The target was a HepT-like ribonuclease domain-containing protein from Fusobacteriaceae: MSRSKHYYNYIIDIFDRIERIKNKTKQTSFENFIENSDFQEIIEYNLLIIGEAVSKIPSEVLIKYNSDPLYWRQIKDMRNFLIHQYWGVSLEMVYQVATVDILDLEKFIEKMIIKEKENLE

The starting design was a 66-residue minibinder: EEVTVEDLERDLSVFITWAKFYIKQLKNKKSGKYSEDEIEFAKSVAEWRKRKFLRDLEQYKEQLAQ

Computed backbone of the complex, before any changes:
Amino acid sequence: MSRSKHYYNYIIDIFDRIERIKNKTKQTSFENFIENSDFQEIIEYNLLIIGEAVSKIPSEVLIKYNSDPLYWRQIKDMRNFLIHQYWGVSLEMVYQVATVDILDLEKFIEKMIIKEKENLE
Amino acid sequence: EEVTVEDLERDLSVFITWAKFYIKQLKNKKSGKYSEDEIEFAKSVAEWRKRKFLRDLEQYKEQLAQ
Repeated sequence: MSRSKHYYNYIIDIFDRIERIKNKTKQTSFENFIENSDFQEIIEYNLLIIGEAVSKIPSEVLIKYNSDPLYWRQIKDMRNFLIHQYWGVSLEMVYQVATVDILDLEKFIEKMIIKEKENLE
Repeated sequence: EEVTVEDLERDLSVFITWAKFYIKQLKNKKSGKYSEDEIEFAKSVAEWRKRKFLRDLEQYKEQLAQ
């Protein structure tokens, strides 16, 4: 029981990284994104951290919020995807995740923050 | 929460986007431009997005029957 509760910090980390991504992608076009390597690196770094943090949350917790294990594996595998960007990772795919797909994750994380905090009490 | 038509349209649009990423990778597989992990990633995302659309569509149909 005590071991399952330390993962709450990873939930908070994911939320923080999502907010950073959203703030950086506000008012930014795909054209501006592909022309700014510092911006690309910031987005990729935050996505990498999200993938790592998800890997630290027990699977039995994750499935409560989305029962499809393929979804959570995709998030964990995003780290490997981003590490190999040198071999042709599309900036279109990075931009799509950062501006669109991330919003689905945000909804699950918001529920986790509320419900898993209740479990700490 | 209830599924809206906008939700369904988003689901379908995102699925098509990831399916196109995967198709592009398959077309260029012999070039060695894309790793096995990268191709599998796009496939997995497209598969999950397709299932999400189908699940939401089923829920929407149930809402209309209520």

The target site was mostly helical. It offered a nonpolar patch around Met78, Phe81, Met93 and Val97, a loop from Trp87 to Ser90, and the acidic residues Asp68, Glu92, Asp101 and Asp104. The binder met it with two helices. All structures here were computer models, and the effects on binding were predicted from them, not measured. Each variant was compared with the parent sequence, the best design up to that point.

Changing glutamate 38 to tyrosine, in the binder's second helix, weakened predicted binding. The glutamate had rested against target Phe81 and hydrogen-bonded to the backbone of Val89. The variant could not be placed reliably, perhaps because a rigid ring fitted poorly beside that loop.

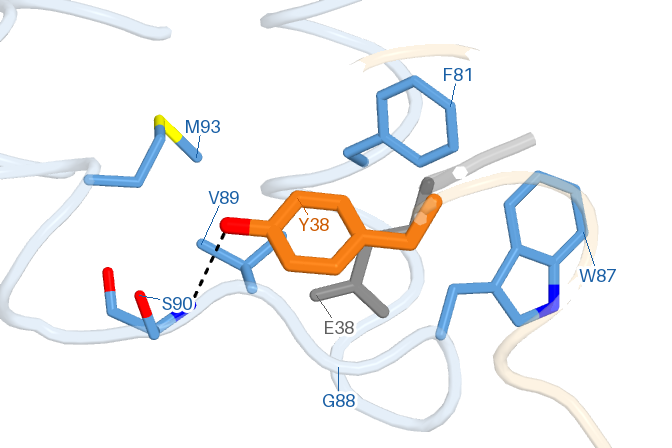
Glutamate 38 (gray) to tyrosine (orange), with target residues including Phe81 and Val89 in blue. Throughout, dashed lines are the polar contacts of just the one model drawn; the text goes by what most predictions agree on, which may be fewer bonds.

The next variant combined phenylalanine 21 to leucine in the first helix with phenylalanine 41 to proline in the second. It ranked far lower. Binder Phe21 had lain against target Glu92, Met93 and Gln96, and binder Phe41 against target Gln74, Asp77, Met78 and Phe81. No dependable binding mode emerged. Proline tends to disrupt helices, but either substitution could have contributed.

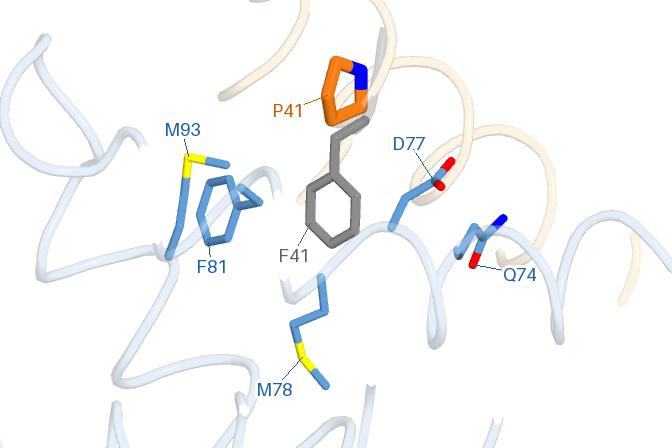
Phenylalanine 41 to proline, overlaid on the parent's pose near target Met78 and Phe81.

With valine 14 to threonine in the first helix and glutamate 38 to glutamine, the modelled interface improved. Binder position 14 only grazed target Gln96, Val100 and Asp101, before and after. The glutamine hydrogen-bonded to the target backbone at Gly88 instead of Val89. A neutral amide, able to donate and accept hydrogen bonds, may suit this loop, though its effect was not isolated. Both substitutions entered the parent sequence.

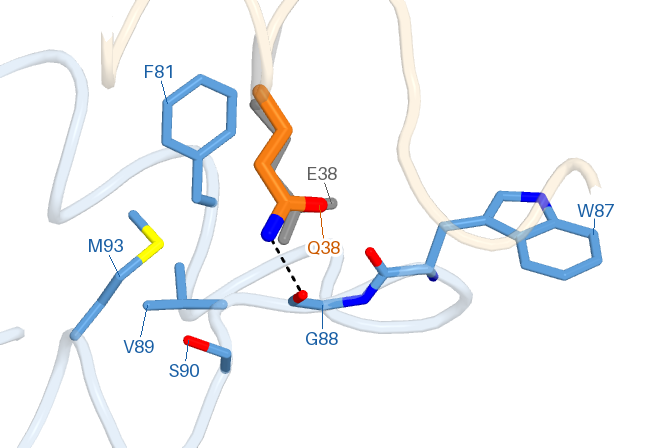
Glutamate 38 to glutamine, beside target Phe81, Gly88 and Val89.

Phenylalanine 21 to aspartate made predicted affinity much lower and left the binder's placement uncertain. The likely reason was that a ring covering target Met93 had become a short, charged group, costly to bury and repelled by target Glu92.

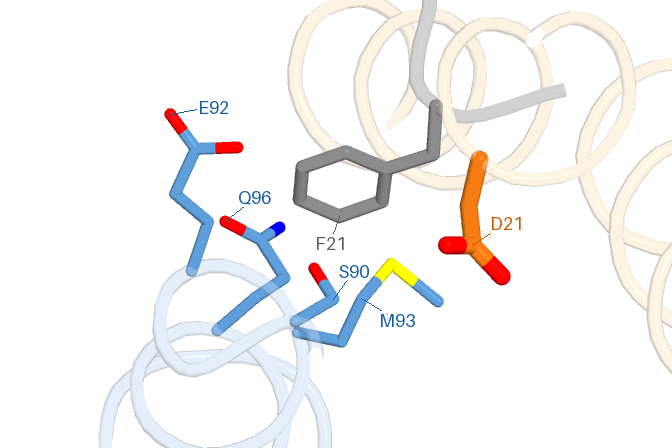
Phenylalanine 21 to aspartate, near target Glu92, Met93 and Gln96.

Phenylalanine 21 to asparagine, paired with glutamine 25 to phenylalanine one turn along the helix, was expected to hurt greatly. The glutamine had only brushed target Met93, and the variant yielded no trustworthy complex. This was consistent with a need for nonpolar contact at binder position 21, although the new ring might also have interfered.

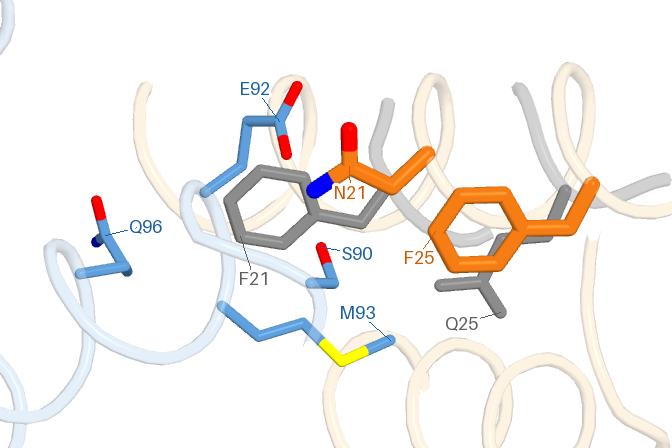
Phenylalanine 21 to asparagine and glutamine 25 to phenylalanine, near target Ser90, Glu92 and Met93.

After glutamine 38 to glutamate and phenylalanine 41 to isoleucine, predicted binding was much weaker. The parent's hydrogen bond to target Gly88 and its ring contacts with Met78, Phe81 and Met93 gave way to an unresolved interface. Glutamate had allowed a defined complex in the starting design, which cast suspicion on the isoleucine without proving it responsible.

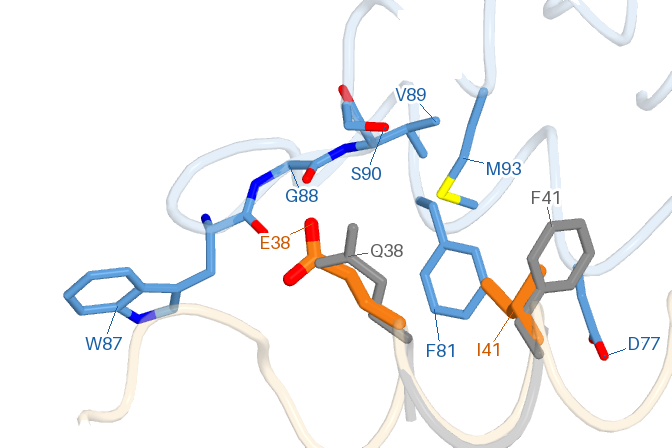
Glutamine 38 to glutamate and phenylalanine 41 to isoleucine, overlaid on the parent's pose near target Phe81, Gly88 and Met93.

Arginine 10 to valine, in the first helix, together with phenylalanine 41 to valine, ranked far lower. The arginine had sat near the like charge of target Lys107, but any relief of that repulsion did not rescue the variant, which had no reliable placement. Valine was plausibly too short to span the patch that the ring had covered.

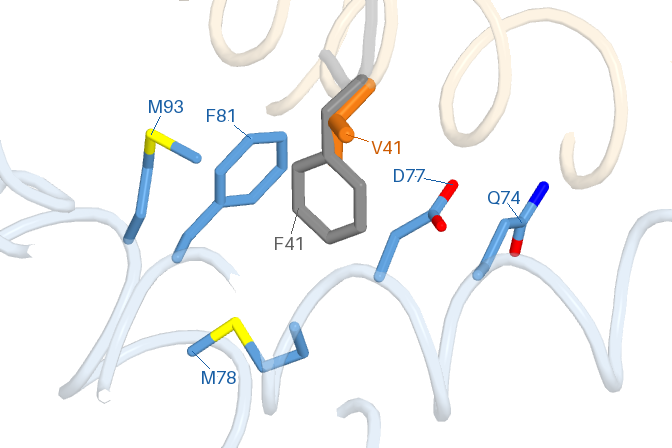
Phenylalanine 41 to valine, overlaid on the parent's pose near target Met78, Phe81 and Met93.

Tryptophan 48 to tyrosine, in the second helix, strengthened predicted binding. Both rings lay against target Asp68 and Tyr71, but the hydrogen bond moved from Asp68 to Asn66. Elsewhere, binder Arg55 regained a salt bridge with target Asp68, and binder Asp37 hydrogen-bonded to target His84, while a few other contacts lapsed. Tyrosine may have preserved the aromatic packing while freeing the acid for a charged partner. It was carried forward.

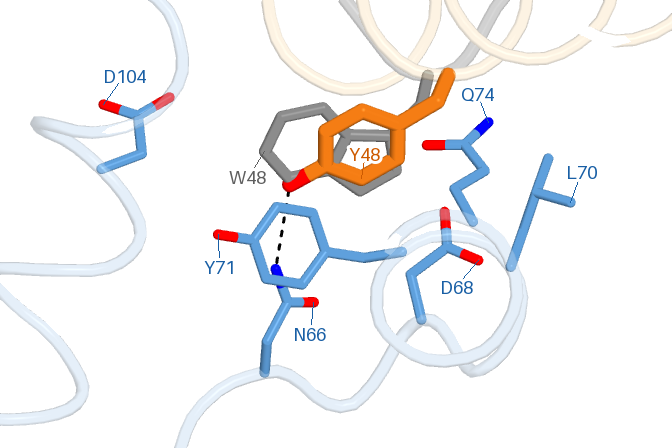
Tryptophan 48 to tyrosine, beside target Asn66, Asp68 and Tyr71.

A variant with phenylalanine 21 to isoleucine and, in the second helix, valine 45 to methionine had higher predicted affinity. The isoleucine kept contact with target Glu92 and Met93 but not Gln96, while the longer methionine retained target Gln74 and also reached Asp101. Binder Phe41 now touched target Val97, and binder Arg10 and Gln38 gained hydrogen bonds to the target backbone at Val100 and Ser90, respectively. The helices may have settled more snugly, though neither substitution could be credited alone. This became the parent sequence.

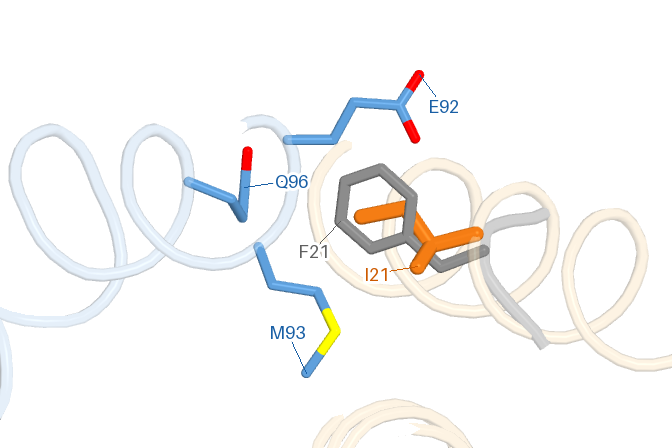
Phenylalanine 21 to isoleucine, near target Glu92, Met93 and Gln96.

On changing threonine 14 to tyrosine, the modelled interface deteriorated sharply. The ring pressed against target Val100, which threonine had scarcely reached, and binder Arg10 lost its links to target Val100 and Asp104. A bulky group here probably crowded the interface, so gaining a contact need not mean a better fit.

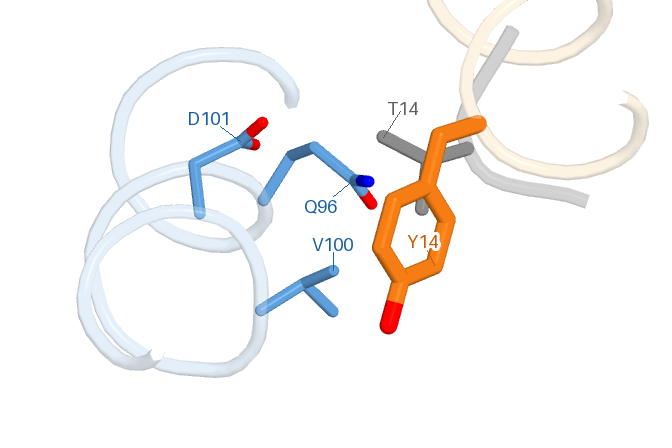
Threonine 14 to tyrosine, near target Gln96, Val100 and Asp101.

Glutamine 25 to histidine left predicted binding about the same. Histidine packed against target Ser90 and Met93, which glutamine had only skimmed, and hydrogen-bonded to Ser90. That bond may have merely replaced one to water. The parent sequence was retained.

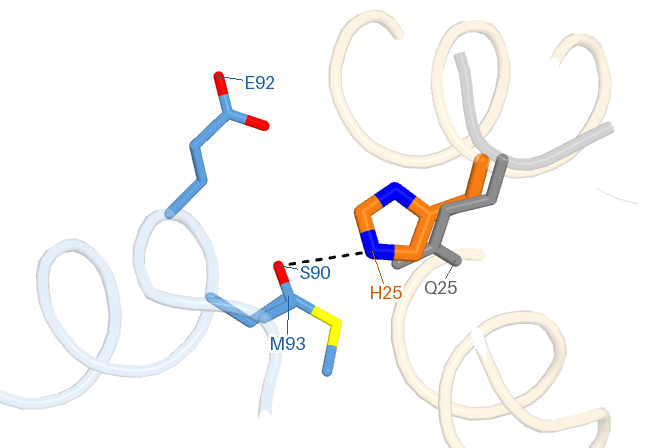
Glutamine 25 to histidine, beside target Ser90, Glu92 and Met93.

Alanine 65 to serine, at the end of the second helix, made no appreciable difference to the ranking and was not kept. Neither side chain had a lasting contact with the target. Binder Arg10 again lost its links to target Val100 and Asp104, suggesting that they contributed little.

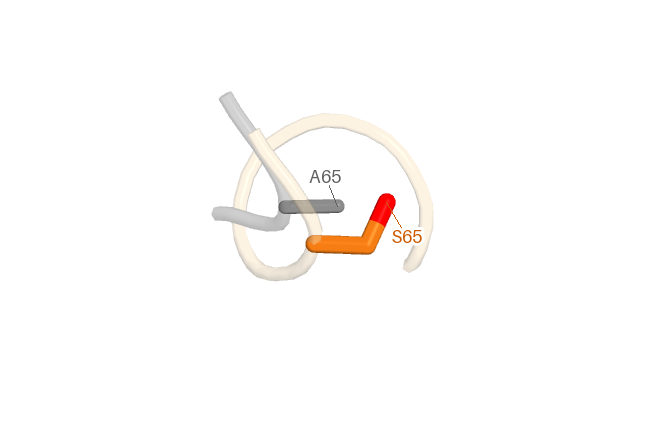
Alanine 65 to serine, with no target residue close enough to draw.

Arginine 49 to glycine, in the second helix, lowered predicted affinity. The arginine had formed salt bridges with target Asp101 and Asp104, whereas glycine made no steady contact. Losing the charge pairing probably mattered, and glycine may also have loosened the helix.

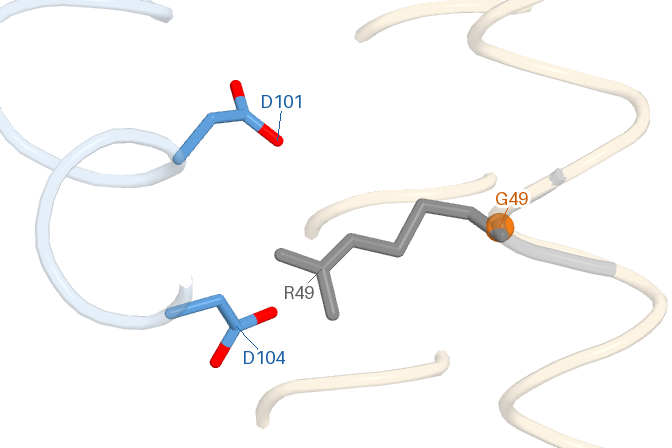
Arginine 49 to glycine, opposite target Asp101 and Asp104.

With glutamate 2 to lysine, in the binder's opening loop, predicted affinity was essentially unchanged. Neither residue engaged the target consistently, which probably explained why reversing the charge mattered so little. The parent sequence stood.

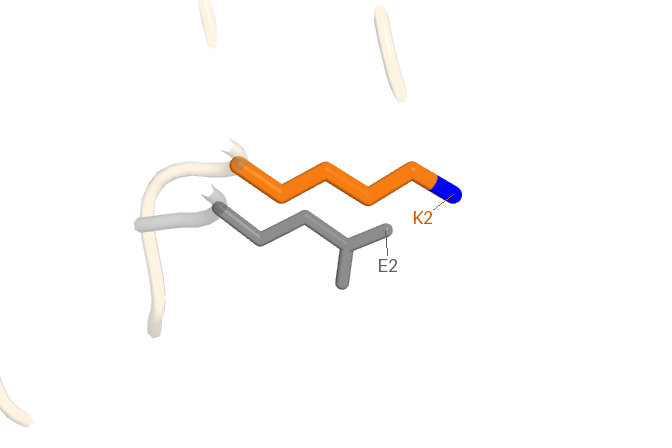
Glutamate 2 to lysine, with no target residue nearby.

Tyrosine 48 to tryptophan plus arginine 49 to lysine ranked lower. Tryptophan kept the packing against target Asp68 and Tyr71 and added Asp104, but lost the hydrogen bond to Asn66. Lysine preserved both salt bridges. The result agreed with the earlier preference for tyrosine and left lysine's own effect unknown.

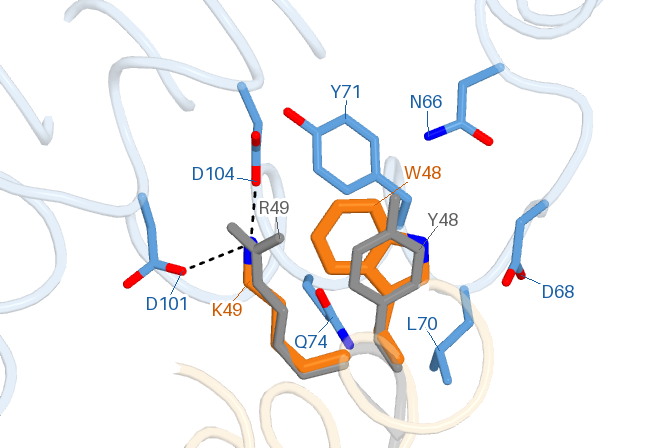
Tyrosine 48 to tryptophan and arginine 49 to lysine, near target Asn66, Asp68, Tyr71, Asp101 and Asp104.

Glutamine 25 to histidine, this time with glutamate 62 to lysine late in the second helix, ranked about level with the parent sequence. Histidine again hydrogen-bonded to target Ser90, while binder position 62 had no stable partner on the target in either form. Neither substitution was adopted.

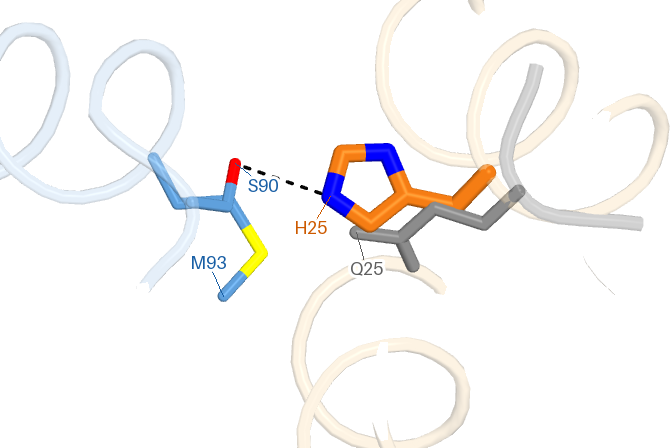
Glutamine 25 to histidine, next to target Ser90 and Met93.

Two second-helix substitutions, aspartate 37 to serine and methionine 45 to glutamine, were together expected to hurt. Serine touched target Asn80 as aspartate had. Glutamine added a hydrogen bond to target Gln74 but no longer reached Asp101, and binder Gln38 lost its bond to target Ser90. The new polar contact may have been a poor exchange for methionine's packing, although the serine could have played a part.

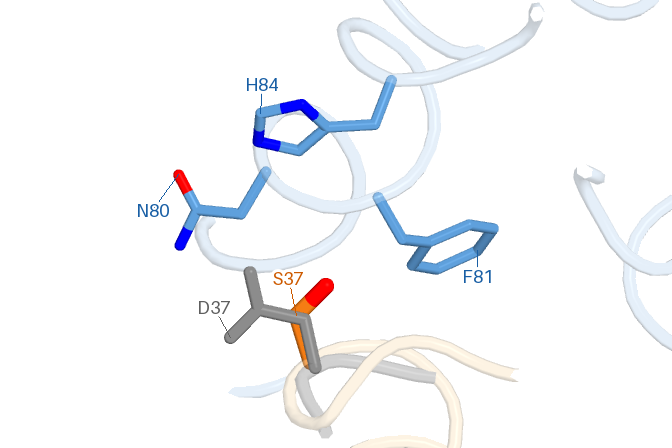
Aspartate 37 to serine, near target Asn80, Phe81 and His84.

For glutamine 25 to serine with phenylalanine 41 to tryptophan, predicted binding was weaker. Serine lost the glutamine's faint contacts. Tryptophan kept most of the phenylalanine's partners and hydrogen-bonded to the backbone of target Gln74, but gave up target Phe81. The larger ring may have shifted the fit, though it was not tested alone.

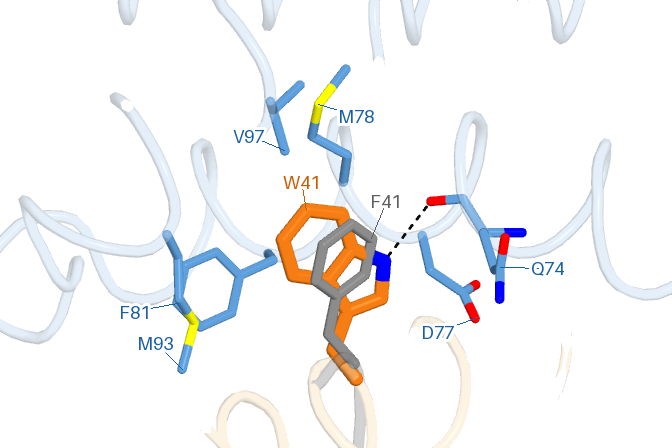
Phenylalanine 41 to tryptophan, among target Gln74, Met78, Phe81, Met93 and Val97.

With threonine 14 to serine and glutamine 38 to arginine, the modelled interface deteriorated. Serine gained hydrogen bonds to target Gln96 and Asp101. Arginine lay against target Trp87 and Met93, without the glutamine's contact with Phe81 or its bonds to the backbone of Gly88 and Ser90. Those losses at the loop may have outweighed anything the serine added.

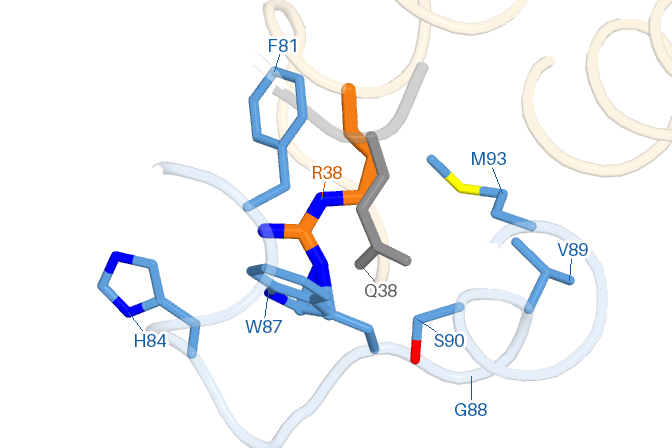
Glutamine 38 to arginine, near target Phe81, Trp87, Gly88, Ser90 and Met93.

The best design overall carried valine 14 to threonine, phenylalanine 21 to isoleucine, glutamate 38 to glutamine, valine 45 to methionine and tryptophan 48 to tyrosine. It ranked far higher than the start, and its interface was modelled with confidence.

Its sequence was: EEVTVEDLERDLSTFITWAKIYIKQLKNKKSGKYSEDQIEFAKSMAEYRKRKFLRDLEQYKEQLAQ

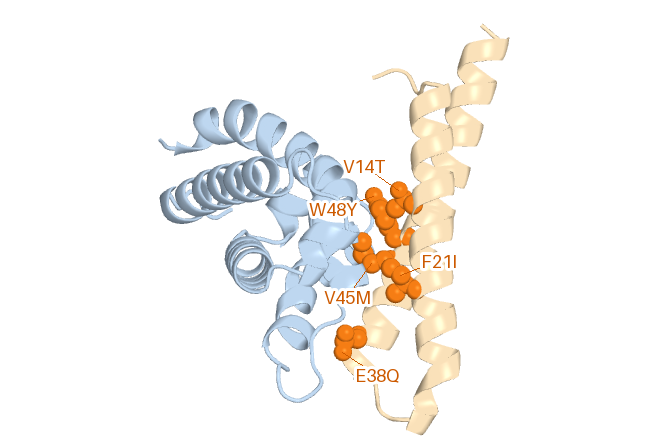
The final complex, with the target pale blue, the binder pale orange and the side chains that differ from the start as orange spheres.

For this target, the predictions favored a nonpolar core on the binder: phenylalanine at 41 over target Met78, Phe81, Met93 and Val97, and hydrophobic side chains at 21 and 45, with isoleucine and methionine the best pair tried. Binder Trp18 also lay in this core but was never varied. Around it, they favored glutamine at 38 for the target's loop backbone, tyrosine at 48 for target Asn66 and Tyr71, a small residue such as threonine at 14, and arginine at 49 facing target Asp101 and Asp104. Binder Arg51 and Arg55, also untested, paired with target Asp68.

The predictions disfavored bulk at binder position 14, an acid at 21, tyrosine at 38 and glycine at 49. Every variant that replaced binder Phe41 ranked lower, though each carried a second substitution. An extra hydrogen bond at 25 and changes near the binder's ends brought no predicted gain.